# Minibinder variants against a Rhabditida PDZ protein

A phenylalanine set between two glycines marks the peptide groove of this target, a PDZ domain-containing protein from Rhabditida, possibly represented here by a single domain. All structures and outcomes below are predictions from a structural model, plausible but untested by experiment.

Target sequence: MFLIQDGPIISVELERGVRGFGFSIRGGQEFGAMPLFVLRIAEDGPAAIDGRLRVGDQLISINGRDTKGLTHEEAIQLIKQHPTVRLTVRRHKLP

Starting binder, 89 residues: MSEEEKELGAGMSLEEAEKVLMRRARRSVEIIERELGRPLTEEEKAIVRIMLAAWAYDYMLENGSSRKRARKLLERFRHLFAFKGVEEL

Predicted starting complex, target first:
């Protein structure tokens, strides 16, 4: 992990809308073990309406499963598995 | 926080804001590299820049900037870093 583990852990639960949960991610084991990060939050999507998730948040768990070691594709599949998703994220403080 | 972060406000052009954030990002990268003991990859540096842009988005809204203006700043940072093929969830 190239970031200091400082910053709050935030729990977010989202329900799937017409176009999904309304966010995208980058990272995964196959990208040099890059942590999974929220890259984008779609305007007017469930994540934006909920308001807790932010671009740059690191996904720590998806539906209770630790993200360490997941490939990008595995993370995508876990998020899409059910009509709801529970995320825990760390909002890092940059030095 | 840095003096650069305190200078982000409604009166600064988006180009000026981008330059301020890029300087701040370089400083953050230097600190992380020193603590980690290795250079960051270009993708890791891009993540640092995106995180800082997201912080600036929130900061601008809290300090009176319009949502449209804050969103434009965030989009400039995403446009500068090629995260292609990103699937919307």
């Amino acid at each position: 992990m190239f970031l200091i583990q400082d910053g709050p852990i935030i729990s977010v639960e989202l329900e799937r809308g017409v176009r999904g949960f309304g966010f995208s991610i980058r990272g995964g084991q196959e990208f040099g073990a890059m942590p999974l990060f929220v890259l984008r939050i779609a305007e007017d999507g469930p994540a934006a309406i909920d308001g807790r998730l932010r671009v740059g948040d690191q996904l720590i768990s998806i539906n209770g499963r630790d993200t360490k070691g997941l490939t990008h594709e595995e993370a995508i599949q876990l998020i899409k598995q059910h009509p709801t998703v529970r995320l825990t994220v760390r909002r890092h403080k940059l030095p | 926080m840095s003096e650069e972060e305190k200078e982000l406000g409604a009166g600064m052009s988006l180009e000026e804001a981008e330059k301020v954030l890029m300087r701040r990002a370089r400083r953050s990268v230097e600190i992380i590299e020193r603590e980690l003991g290795r250079p960051l990859t270009e993708e890791e540096k891009a993540i640092v820049r995106i995180m800082l842009a997201a912080w600036a988005y929130d900061y601008m809204l809290e300090n009176g900037s319009s949502r449209k203006r804050a969103r434009k700043l965030l989009e400039r940072f995403r446009h500068l870093f090629a995260f292609k093929g990103v699937e919307e969830l």

That phenylalanine is target F21. The binder's last residue, L89, hydrogen-bonds to the backbone of target F21, G22 and F23, while its third helix lies across target M34, F37 and V55. Mutations are always in the binder, and each variant is compared with the baseline, the best design so far.

1. I47S is predicted to bind far more weakly. In the baseline, I47 on the third helix packs against target F2, M34 and F37, but with serine the model cannot place the binder reliably. A small polar side chain probably leaves this hydrophobic patch unfilled.

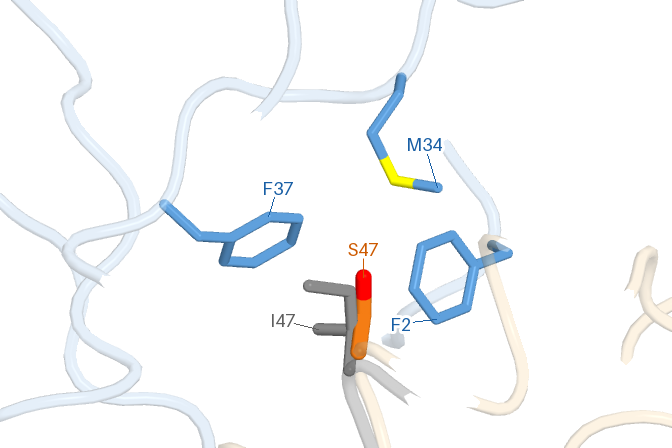
I47S laid onto the earlier pose, with the old side chain gray, the new one orange and target F2, M34 and F37 blue. In every panel, a dashed line is a polar contact in that particular model; the description keeps to bonds found in a majority of the models.

2. G85Q leaves predicted binding about the same. Neither glycine nor glutamine makes a lasting target contact from this spot in the binder's tail, which may explain the indifference. The baseline keeps glycine.

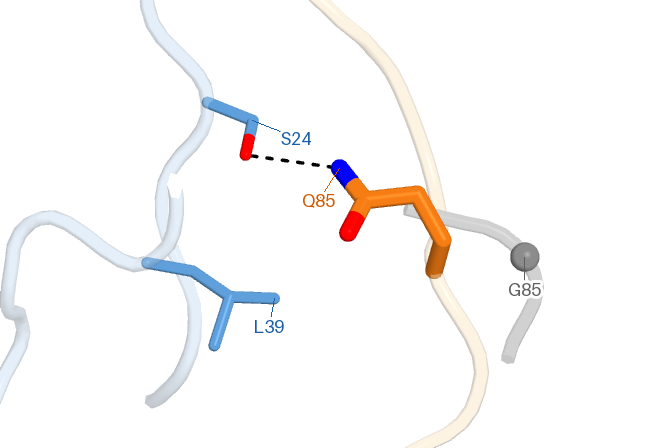
G85Q with target S24 and L39.

3. I47L+M51L is a poorer predicted binder. L47 keeps the partners of I47, while L51 trades target L3 for F2 and still meets target F37, G56, H92 and L94. Binder E75 gains a salt bridge to target R40. Both replacements are hydrophobic, so shape may be the problem, though neither is tested alone.

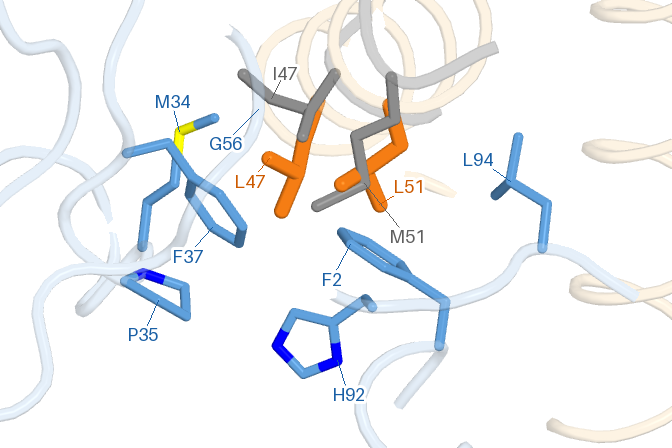
I47L+M51L with target F2, M34, F37, H92 and L94.

4. E43I+V48I+E87Y is less likely to bind, by the model. Binder position 43 loses its salt bridge to target R26 and its contact with M34, and position 48 shifts from target L94 to F2. Y87 replaces a salt bridge to target K80 with a hydrogen bond and rests on target I76. Binder R71 also approaches the like-charged target R40. The cost cannot be assigned to one mutation.

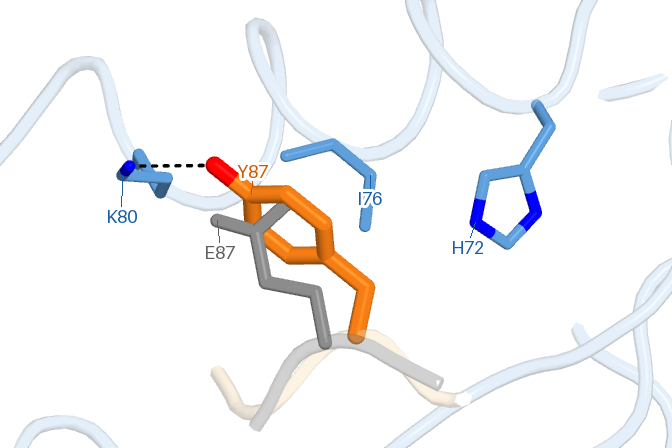
E87Y with target H72, I76 and K80.

5. For E75D+R78Y the predicted effect is positive, and the pair joins the baseline. On the fourth helix, R78 held its positive charge close to target R40. Y78 packs against target L39 and R40 and hydrogen-bonds to the L39 backbone. Position 75 has no stable contact before or after, so relieved repulsion and better packing at 78 are a plausible explanation, although the mutations are not separated.

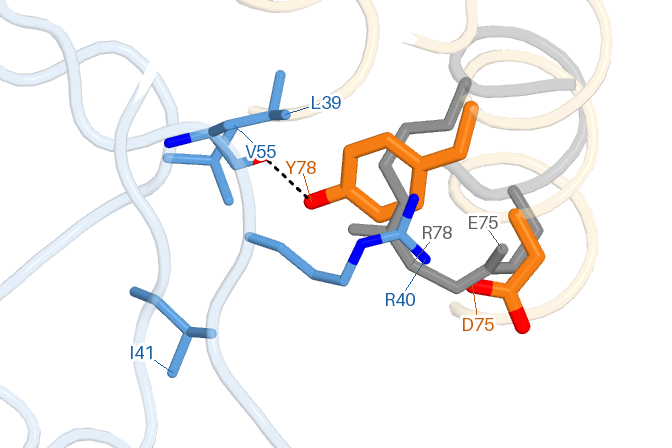
E75D+R78Y with target L39, R40, I41 and V55.

6. R38P+E43D+E44D is predicted to be severely damaging. Previously, binder R38 grazed target F2, E44 packed on it, and binder E43 reached target R26 and M34. The variant has no dependable bound arrangement. Proline restricts the loop, and aspartate is shorter and less helix-friendly than glutamate; any of these could contribute.

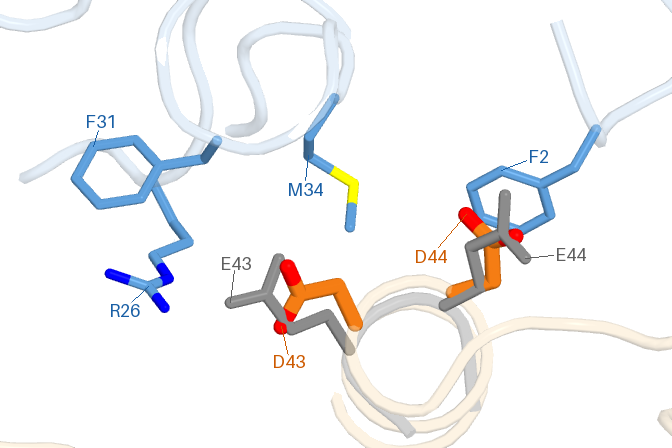
E43D and E44D laid onto the earlier pose, with target F2, R26, F31 and M34.

7. With R24N, the binder is much less likely to bind, by the model. From the second helix, R24 hydrogen-bonds to the backbone of P95, the last target residue shown. Asparagine is probably too short to do the same, and the binder's placement becomes uncertain.

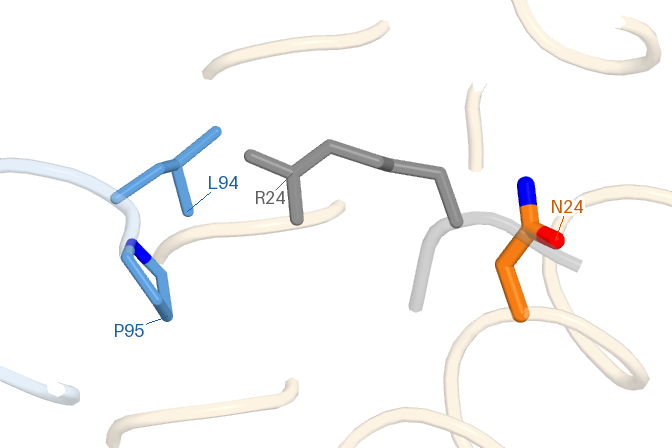
R24N with target L94 and P95.

8. The predicted effect of E44F is strongly negative. E44, early in the third helix, packs against target F2. Phenylalanine might seem a natural partner for that ring, yet no convincing complex emerges. Crowding is possible, but the contacts do not establish a cause.

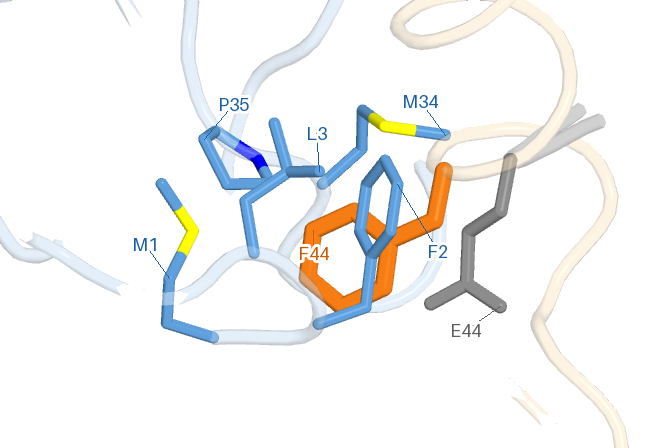
E44F laid onto the earlier pose, with target M1, F2, L3, M34 and P35.

9. E43A is predicted to bind more tightly and is carried forward. It gives up the salt bridge to target R26, and alanine only brushes target F31, G32 and M34. Binder M51, A54 and W55 gain contacts with target I4, L94 and P95 respectively, while binder L40 leaves target F2, and M51 and L52 leave target L94. A small, helix-favoring residue may let the helix settle better.

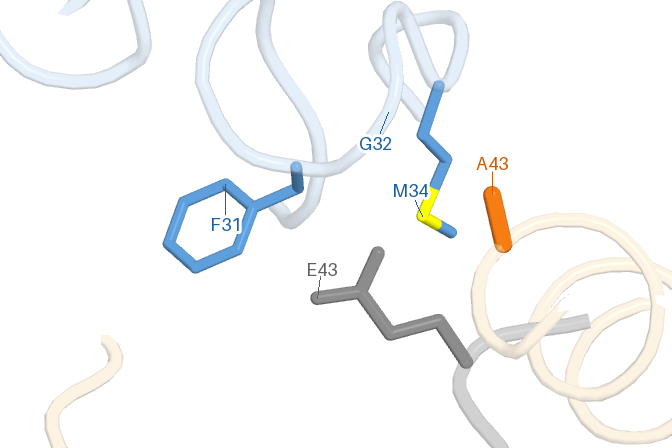
E43A, with the old binder laid onto the new pose beside target F31, G32 and M34.

10. V86D is a much poorer predicted binder. Aspartate still lies against target L39, as valine did, but a charge beside that leucine is probably costly. Farther off, binder A54 and W55 lose target L94 and P95, and binder R71 loses its salt bridge to target E43.

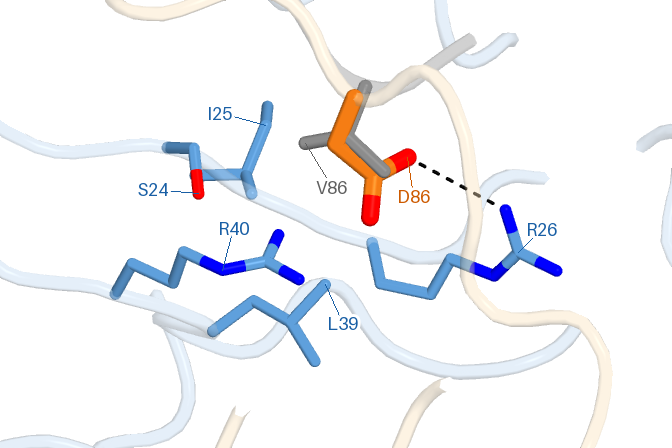
V86D with target S24, I25, R26, L39 and R40.

11. E87I is predicted to be damaging. The tail's salt bridge to target K80 disappears, and isoleucine only skims target F23, S24, E73 and I76. Binder I32 gains target F2, while W55 loses target P95. The light hydrophobic contact apparently fails to replace the charge pair.

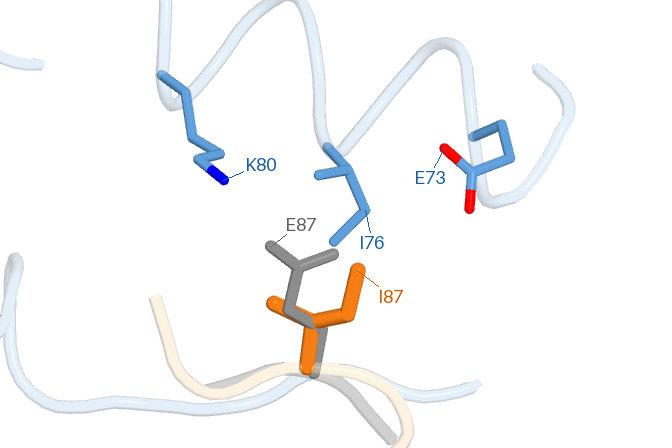
E87I with target E73, I76 and K80.

12. For E44D+E88D+L89F, the model predicts far weaker binding. Position 44 goes from packing on target L3 to grazing F2, and D88 settles against target S24. F89 keeps leucine's backbone hydrogen bonds and pocket contacts and adds packing on target F21. Although the tail gains further contacts, the third helix loses its hold on target I4, L94 and P95. No single mutation can be blamed.

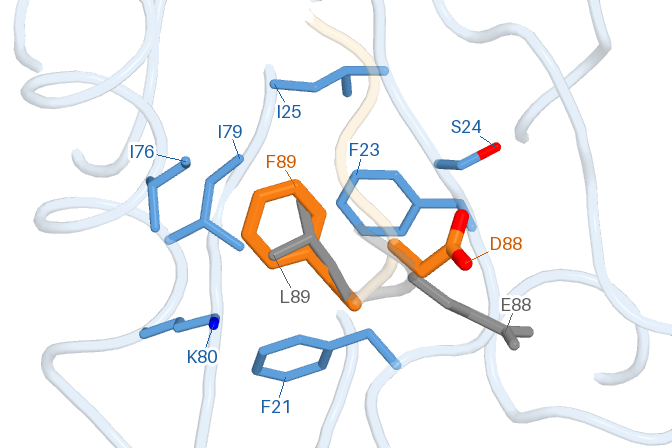
E88D and L89F with target F21, F23, S24, I25, I76, I79 and K80.

13. D58E+K68R+E88I is predicted to be advantageous and becomes the baseline. I88 packs on target G22, which glutamate only brushed. E58 lightly touches target R54 and L94, where aspartate grazed L94, and R68 trades lysine's packing on target E43 for glancing contact with target E43 and D44. Binder I32 gains target F2, and L89 loses its packing on target F23. Isoleucine may suit the tail's extended shape, but the gain belongs to the mutations together.

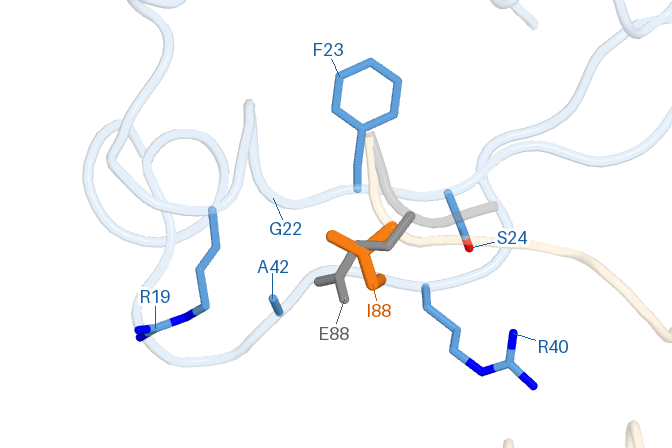
E88I with target R19, G22, F23, S24, R40 and A42.

14. W55F+V86D+E87P is predicted to bind more weakly. Phenylalanine cannot make the hydrogen bond from W55 to the target P95 backbone, and proline removes the salt bridge to target K80. D86 keeps target L39, loses S24 and I25, and gains a salt bridge to target R26 and a backbone hydrogen bond to target R40. These may offset some of the cost of aspartate, but not all the variant's losses.

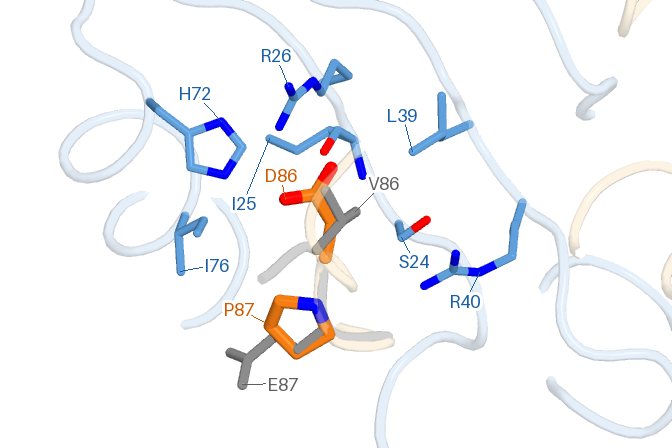
V86D and E87P with target S24, I25, R26, L39, R40 and I76.

15. W55F+F83I has a strongly negative predicted effect. F55 packs on target L94 instead of holding P95, while I83 retains the contacts of F83 with target R26 and L39. Binder A54 loses target L94, and R71 loses its bridge to target E43. Both variants containing W55F fall behind, which suggests that tryptophan matters without proving it.

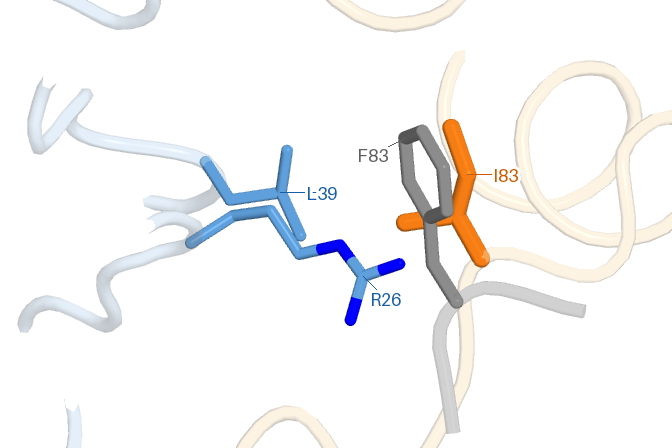
F83I with target R26 and L39.

16. S28T makes a poorer predicted binder. Neither residue has a persistent target contact from this second-helix position, though binder A54 loses target L94. Threonine's branching may disturb the helix, but the contacts offer no direct explanation.

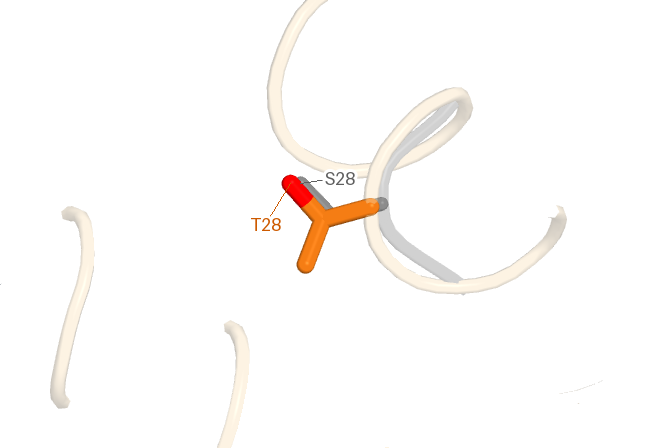
S28T, with no target residue close enough to be drawn.

The best design is variant 13, a far better predicted binder than the start, with a confidently modelled interface. It carries E43A+D58E+K68R+E75D+R78Y+E88I.

Final sequence: MSEEEKELGAGMSLEEAEKVLMRRARRSVEIIERELGRPLTEAEKAIVRIMLAAWAYEYMLENGSSRRRARKLLDRFYHLFAFKGVEIL

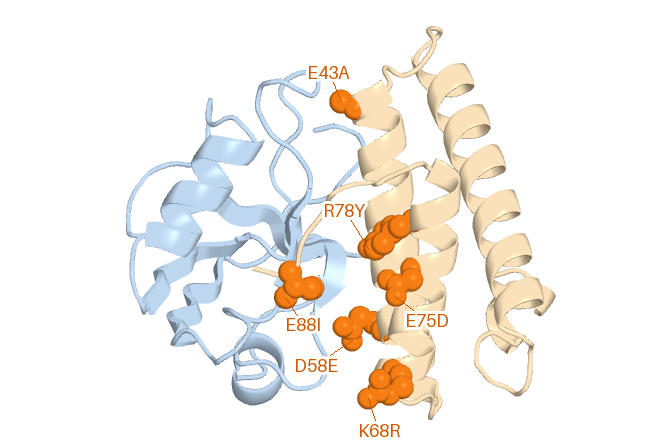
The final complex, with the target pale blue, the binder pale orange and the side chains that differ from the start as orange spheres.

In the groove, the predictions favor a tail ending in L89, which bonds to the backbone of target F21, G22 and F23 and packs against target I25, I76 and I79. Before it, they favor hydrophobic V86 on target L39 and acidic E87 opposite target K80. The best design also places I88 on target G22 and F83 on target R26 and L39.

Beside the groove, the predictions favor hydrophobic I47 and M51 over target I4 and F37, a small alanine at binder position 43 by target M34, and glutamate at 44 by target F2. Near target R40, the preferred combination is aromatic Y78 with acidic D75, which bridges to that arginine in the final model, while binder R71 pairs with target E43. Binder W55 holds target P95, and R24 is best retained.

Changes to avoid, by the model, are serine at 47, phenylalanine at 44, asparagine at 24, threonine at 28, aspartate at 86 and loss of the charge at 87.